The target was a MarR family transcriptional regulator from Anaerofustis.

Target sequence: MKTKKDIGRIINILSNELKKSMNKDAACYGVTGIQSKVLYYISKQKSDIFQKDIEAQFHTSRATASGLLQLLEENGLIRRECVDYDARLKKIIITQKGLDIKESIGKEIDKTEAKLKLGISDDEIDTFLKVCDKMLINLR

Starting nanobody, numbered sequentially along its chain: QVQLVESGGGLVQAEGSLRLSCLVSGDVFMFKYMGWYRQAPGKQREFVARILSNGGINYADSVRGRFTISKDNSKKTLYLQMGSLQPEDTAVYYCRLQLLGSYWGQGTQVTVSS

The two are predicted to dock like this:
């Protein structure tokens, strides 16, 4: 079967290849791709964060967020502790092990981004991004 | 299509004021930031001010305290209130909208005479 201009299929192929690359990189450090994204988010926050912030940021259910955080905690990448102003709340704190893994994965992400852009001019990238803007508008 | 149209530029004496407007048209409901840049003759385009999607505001050091950026969502218009203008502020001022891609207006001339 000959592929014409099936943009949706090509986007899925690229997405799947990037997911494979991300999961392969994360697996070297004992985490999944989504766990890596959660660690990065936690590391960037300036205020106390809680499970519901993860639910909101990643558009996930309470059960899914709870499972992700439990795995991160079991792997020693985060810990949770009560806050002084509400004993029922447990803030999420990234550990030093979590920070080290986040930094290493960040370097792998930077390498993947550079590899994607290899041989592609700034003008081509700008055009691609504007085309993506149009497609997102069309889908909504 | 996304379109940006600047207005409000002109000639003004030093210490004067101007208010620039940027009308945004097209289907724009998500953006990273909106802002103003300027380009003086013979120089590279430089950042002036921006509003982030979360409402955060940044200014270039050279305009902090003198310029105020704001937007009116109902009018789909970005503003730059420029006060205490100096000859060094003379430039073509460009409106910028940042989605995944970067969108620019055609610019409006601001000239500050001594």
């Amino acid at each position: 079967m000959k592929t014409k201009k099936d943009i949706g299929r090509i986007i899925n192929i690229l997405s799947n290849e990037l997911k494979k690359s991300m999961n392969k990189d994360a697996a070297c450090y004992g985490v999944t791709g989504i766990q890596s994204k959660v660690l990065y988010y936690i590391s960037k926050q300036k205020s106390d964060i809680f499970q519901k912030d993860i639910e909101a940021q990643f558009h996930t259910s309470r059960a899914t967020a709870s499972g992700l955080l439990q795995l991160l905690e079991e792997n020693g990448l985060i810990r949770r502790e009560c806050v002084d102003y509400d004993a029922r709340l447990k803030k999420i704190i990234i550990t030093q092990k979590g920070l080290d893994i986040k930094e290493s994965i960040g370097k792998e992400i930077d390498k993947t981004e550079a590899k994607l852009k290899l041989g592609i001019s700034d003008d081509e990238i700008d055009t691609f991004l504007k085309v993506c803007d149009k497609m997102l508008i069309n889908l909504r | 299509q996304v379109q940006l149209v600047e207005s409000g530029g002109g000639l003004v004496q030093a210490e004067g004021s101007l208010r620039l407007s940027c009308l945004v048209s097209g289907d724009v409901f998500m953006f990273k930031y909106m802002g103003w840049y300027r380009q003086a003759p013979g120089k590279q385009r430089e950042f002036v001010a921006r509003i982030l999607s979360n409402g955060g505001i940044n200014y270039a050091d050279s305009v902090r305290g003198r310029f105020t950026i704001s937007k009116d969502n109902s009018k789909k218009t970005l503003y730059l209130q420029m006060g205490s203008l100096q000859p060094e502020d003379t430039a073509v001022y460009y409106c910028r909208l940042q989605l995944l891609g970067s969108y620019w207006g055609q610019g409006t001339q601001v000239t500050v005479s001594s």

Every structure and outcome here was computed rather than measured, so all effects on binding are predictions.

The first trial, Q98F+L100F in the nanobody's CDR3, ranked far lower than the starting design, our initial baseline. Q98 had made no steady contact, but L100 had rested against target L129, C132 and D133, its backbone hydrogen-bonded to D133. With two phenylalanines, no reliable pose emerged. The added bulk may have disturbed the loop.

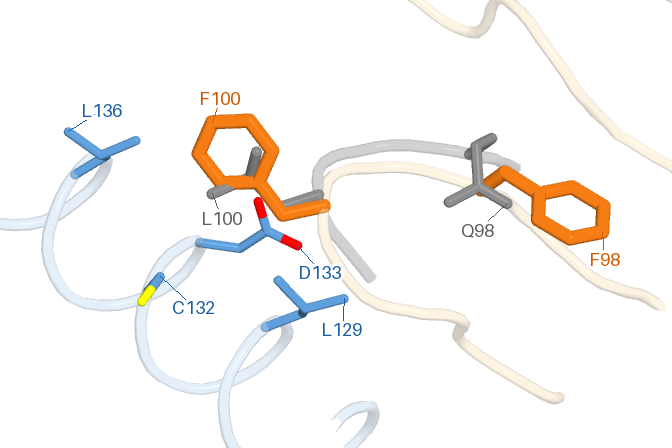
L100F+Q98F beside target L129, C132, D133 and L136, with old side chains gray, new ones orange and target residues blue. Here and below, any dashes link polar atoms that lie close in one sampled model; the description keeps to bonds found in a majority of the models.

L100N+G101H ranked far lower than the baseline too. Both original residues had hydrogen-bonded to target D133 through their backbones, and the variant could not be placed with confidence. A polar asparagine may have suited the leucine's partly oily site poorly, or histidine may have crowded the helix.

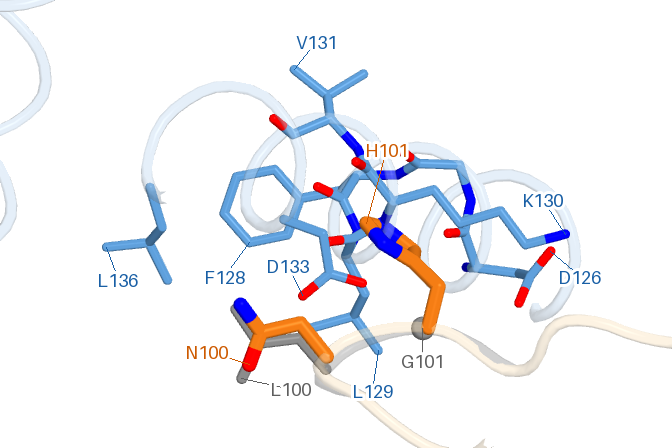
L100N+G101H laid onto the earlier pose, near target L129, K130, D133 and L136.

Next came M30G+N54S+G56S+G101A, which ranked higher and became the baseline. The pose shifted, and two CDR2 positions without steady contacts found partners: S54 hydrogen-bonded to target D53 through backbone and side chain, and S56 to the backbone of target D48. A101 kept its backbone bond to target D133 and added packing against L129 and K130.

In CDR1, position 30 traded a glancing contact with target R140 for equally light ones with A56 and H59, while the binder's S102 lost its backbone bond to target K130. The new contacts plausibly outweighed that loss, though no single change could take the credit.

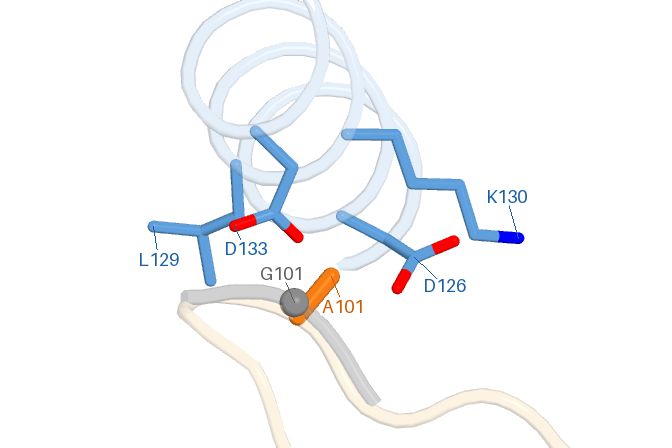
G101A near target D126, L129, K130 and D133, with the old binder laid onto the new pose.

With K32H+S56Y, the design ranked lower. K32 had lain against target Q57, and S56 had bonded to the D48 backbone; neither replacement held a steady contact. The binder moved, and its D27 left target I137. Rings probably could not stand in for a flexible lysine and a short hydroxyl side chain.

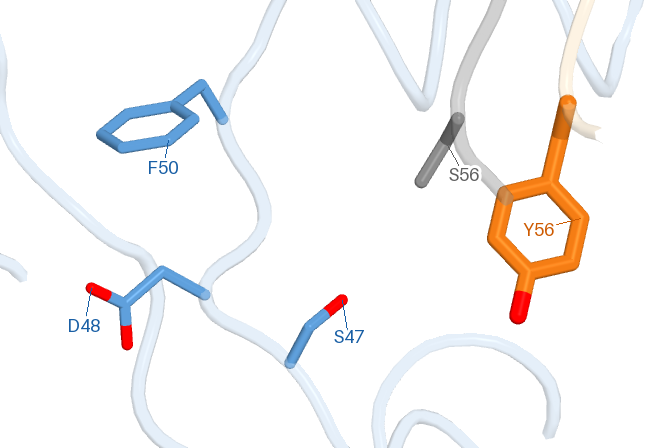
S56Y beside target S47, D48 and F50.

F29L+N58A also ranked below the baseline. In a shifted pose, L29 still leaned on target R140 and even added a backbone hydrogen bond, while position 58 lost its faint contact with target K46 and S47. These contacts did not clearly explain the drop, although a flat ring may suit arginine better than leucine does.

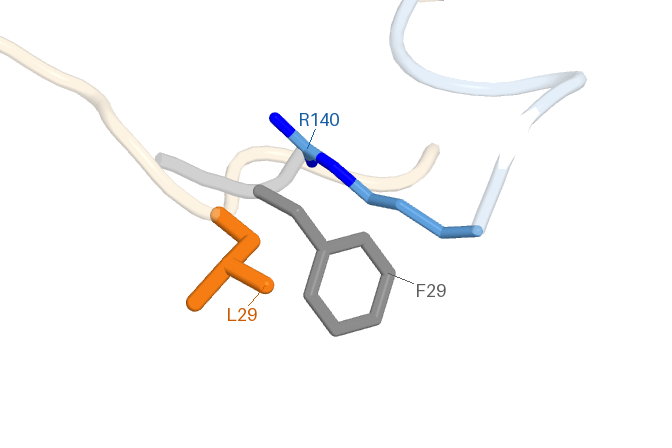
F29L beside target R140.

A lower rank followed S53G+S54D. The binder's S53 had grazed target K52, D53 and A56, and S54 had hydrogen-bonded to D53. Both positions disengaged as the pose moved. An aspartate facing another aspartate would be expected to repel it.

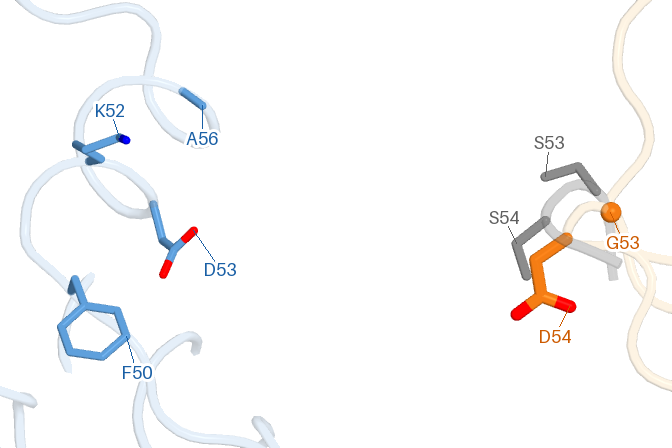
S54D+S53G near target F50, K52, D53 and A56.

F29Y+G30Y, in CDR1, ranked higher and was carried forward as the baseline. Y29 kept the phenylalanine's packing on target R140, extended it to H59 and I137, and hydrogen-bonded to H59. Y30 settled against H59, which glycine had only brushed. Tyrosine offers both a broad ring and a hydroxyl, which likely made the pair good partners for a histidine.

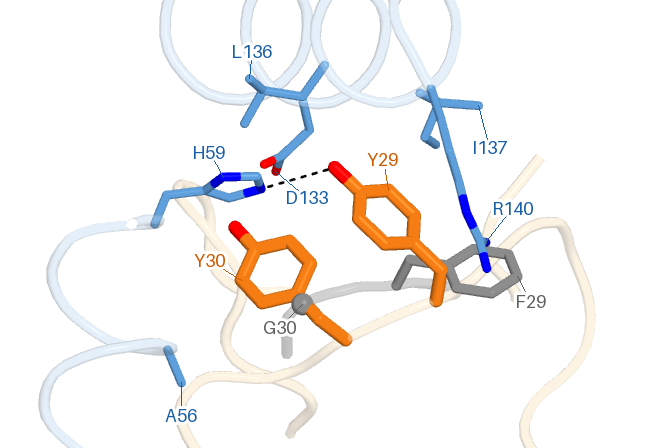
F29Y+G30Y among target A56, H59, D133, L136, I137 and R140.

Against this new baseline, N58S+L100F ranked far lower. L100 had by now been packing on target C132, D133 and L136; phenylalanine kept those contacts and the backbone bond, and added L129. But the binder's Y29 lost both its bond and its packing with target H59, and position 58 slipped away from target K46 and S47. A local gain apparently came with a greater cost elsewhere.

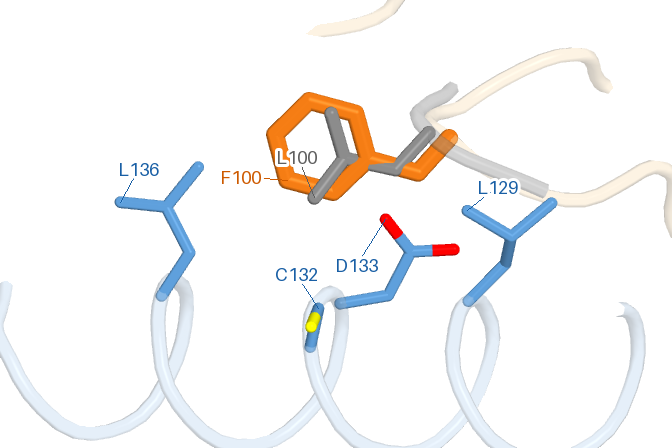
L100F against target L129, C132, D133 and L136.

The combination D27Q+L52Y+S54T+N58R ranked far lower as well. Q27 only skimmed target I137, where aspartate had packed. L52 had rested on target D53, and S54 had bonded to D53 while lying against F50; neither replacement, nor R58, made steady contact. In the shifted pose, L100 reached target L129, but both CDR1 tyrosines left H59. The larger CDR2 side chains may not have fitted.

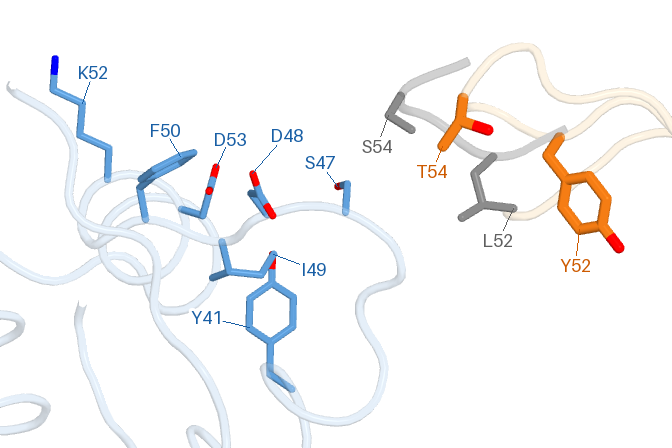
S54T+L52Y near target D48, F50, K52 and D53.

Q98E+L100F left the design ranked lower. Position 98 still had no steady partner, F100 again added target L129, and Y30 gained packing on target L136. The contacts did not explain this result, though they showed that touching more residues need not help.

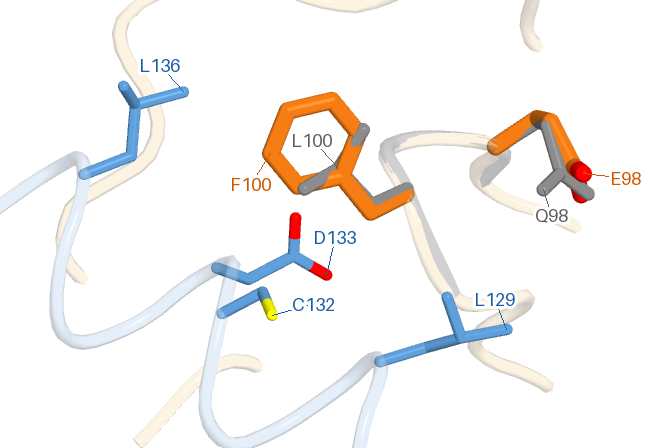
L100F+Q98E near target L129, C132, D133 and L136.

When S56E+I57Y+N58Y+L99R was tried, it ranked lower. CDR2 lost its bond to the target D48 backbone and its light contacts with K46 and S47. R99 packed on target D133 as leucine had, with no salt bridge evident. As the binder shifted, Y30 gained target D133 and L136, but Y29 left H59 and D27 left I137.

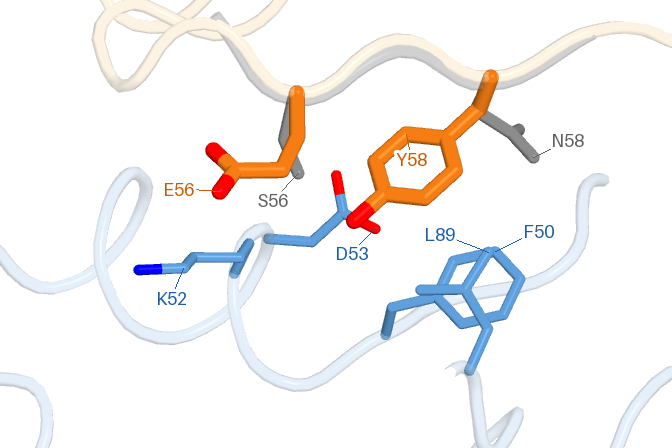
S56E+N58Y near target F50, K52, D53 and L89, with the old binder laid onto the new pose.

S54T+A101G, small as both changes were, ranked far lower. Threonine lost the serine's contacts with target F50 and D53, perhaps because its extra methyl did not fit. Glycine kept the backbone bond to target D133 but gave up packing on L129 and K130. The pose shifted and both CDR1 tyrosines left target H59. Gains elsewhere, including the restored bond from S102 to target K130, did not compensate.

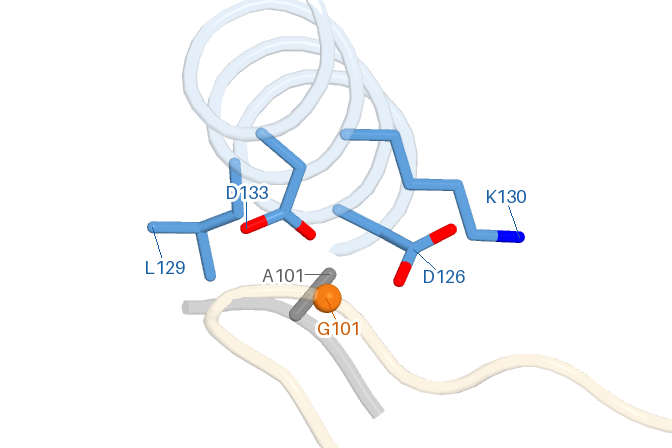
A101G beside target D126, L129, K130 and D133.

Y30N+S53G ranked lower. Asparagine did not replace the ring's packing on target H59, and glycine lost the serine's light contacts around target D53. In the altered pose, Y29 moved from target H59 to D133 and L136, and D27 lost I137. Y30 may have helped hold its neighbor in place.

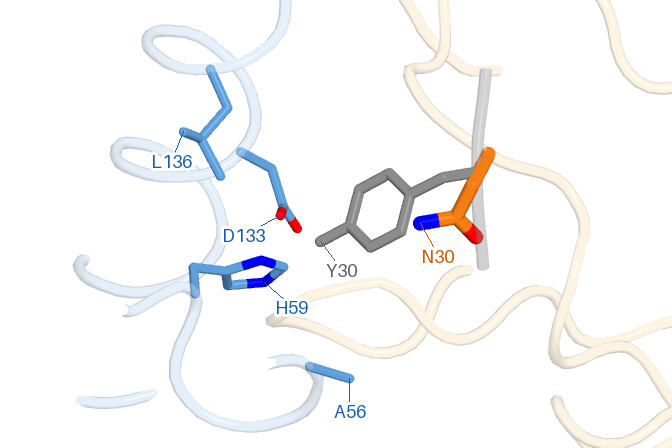
Y30N near target A56, H59, D133 and L136.

For Y30D+S53G+S56G+N58E, the rank was far lower. None of the four new residues made steady contact, so the packing on target H59 and the bond to the D48 backbone both disappeared. The binder shifted, with L100 gaining target L129 but Y29 losing H59 and R140. Weakening two loops together was probably too costly.

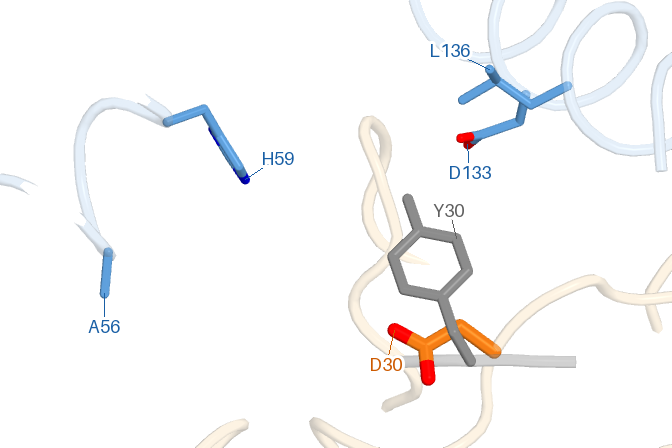
Y30D near target A56, H59, D133 and L136.

K32W+Y103E ranked far below the baseline. K32 had packed on target Q57, while Y103 had lain against target K130 and D133 and hydrogen-bonded to D133. The variant had no dependable pose. Glutamate removed the ring and may have put like charges together, and tryptophan may have been too bulky.

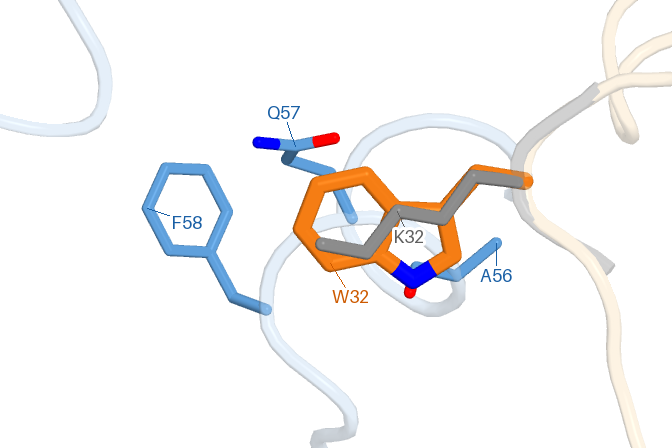
K32W laid onto the earlier pose, near target A56, Q57 and F58.

F31Y+K32D+S54L+Y103L likewise ranked far lower, with no convincing placement. F31 had only brushed target A56, but the other three residues had engaged target Q57, F50, D53, K130 and D133. Leucines could not supply the hydroxyls of S54 and Y103, a plausible cost that could not be separated from the other changes.

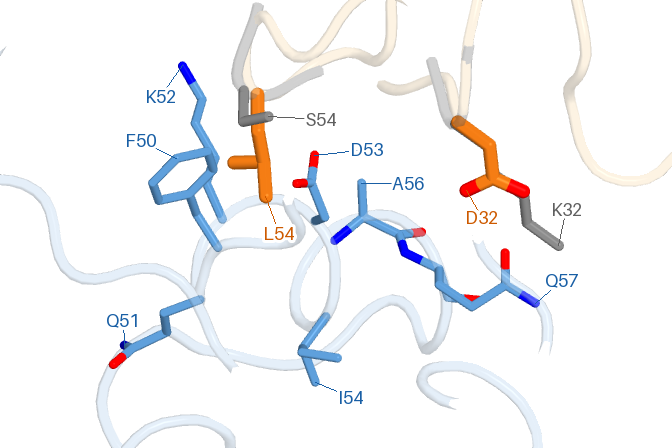
S54L+K32D laid onto the earlier pose, near target F50, D53, A56 and Q57.

The best design overall came from the seventh trial and ranked far higher than the start, with a confidently predicted interface. It carried F29Y+M30Y+N54S+G56S+G101A.

Final sequence: QVQLVESGGGLVQAEGSLRLSCLVSGDVYYFKYMGWYRQAPGKQREFVARILSSGSINYADSVRGRFTISKDNSKKTLYLQMGSLQPEDTAVYYCRLQLLASYWGQGTQVTVSS

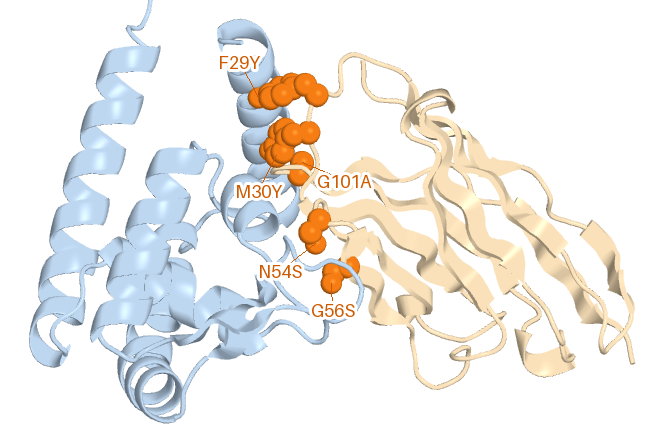
The whole final complex, with the target pale blue, the binder pale orange and side chains that differ from the start as orange spheres.

For this target, the predictions favored a grip shared by all three loops. CDR3 centered on target D133, with backbone bonds from L100 and A101, packing from L99, and a ring and hydroxyl from Y103. Leucine at 100 and alanine at 101 supplied modest nonpolar bulk against the same helix.

In CDR1, the models preferred tyrosines at 29 and 30 around target H59, with Y29 also covering I137 and R140. D27 rested on target I137 and K32 on Q57. In CDR2, they favored small hydroxyl side chains, S54 for target D53 and S56 for the D48 backbone, supported by L52 against D53.

The predictions argued against larger or acidic residues at 54 and 56, phenylalanine or asparagine at 100, and replacing K32, Y103 or either CDR1 tyrosine. Those changes were always tested alongside others, so each warning is an inference. New contacts were also a poor bargain whenever they came with Y29 leaving target H59.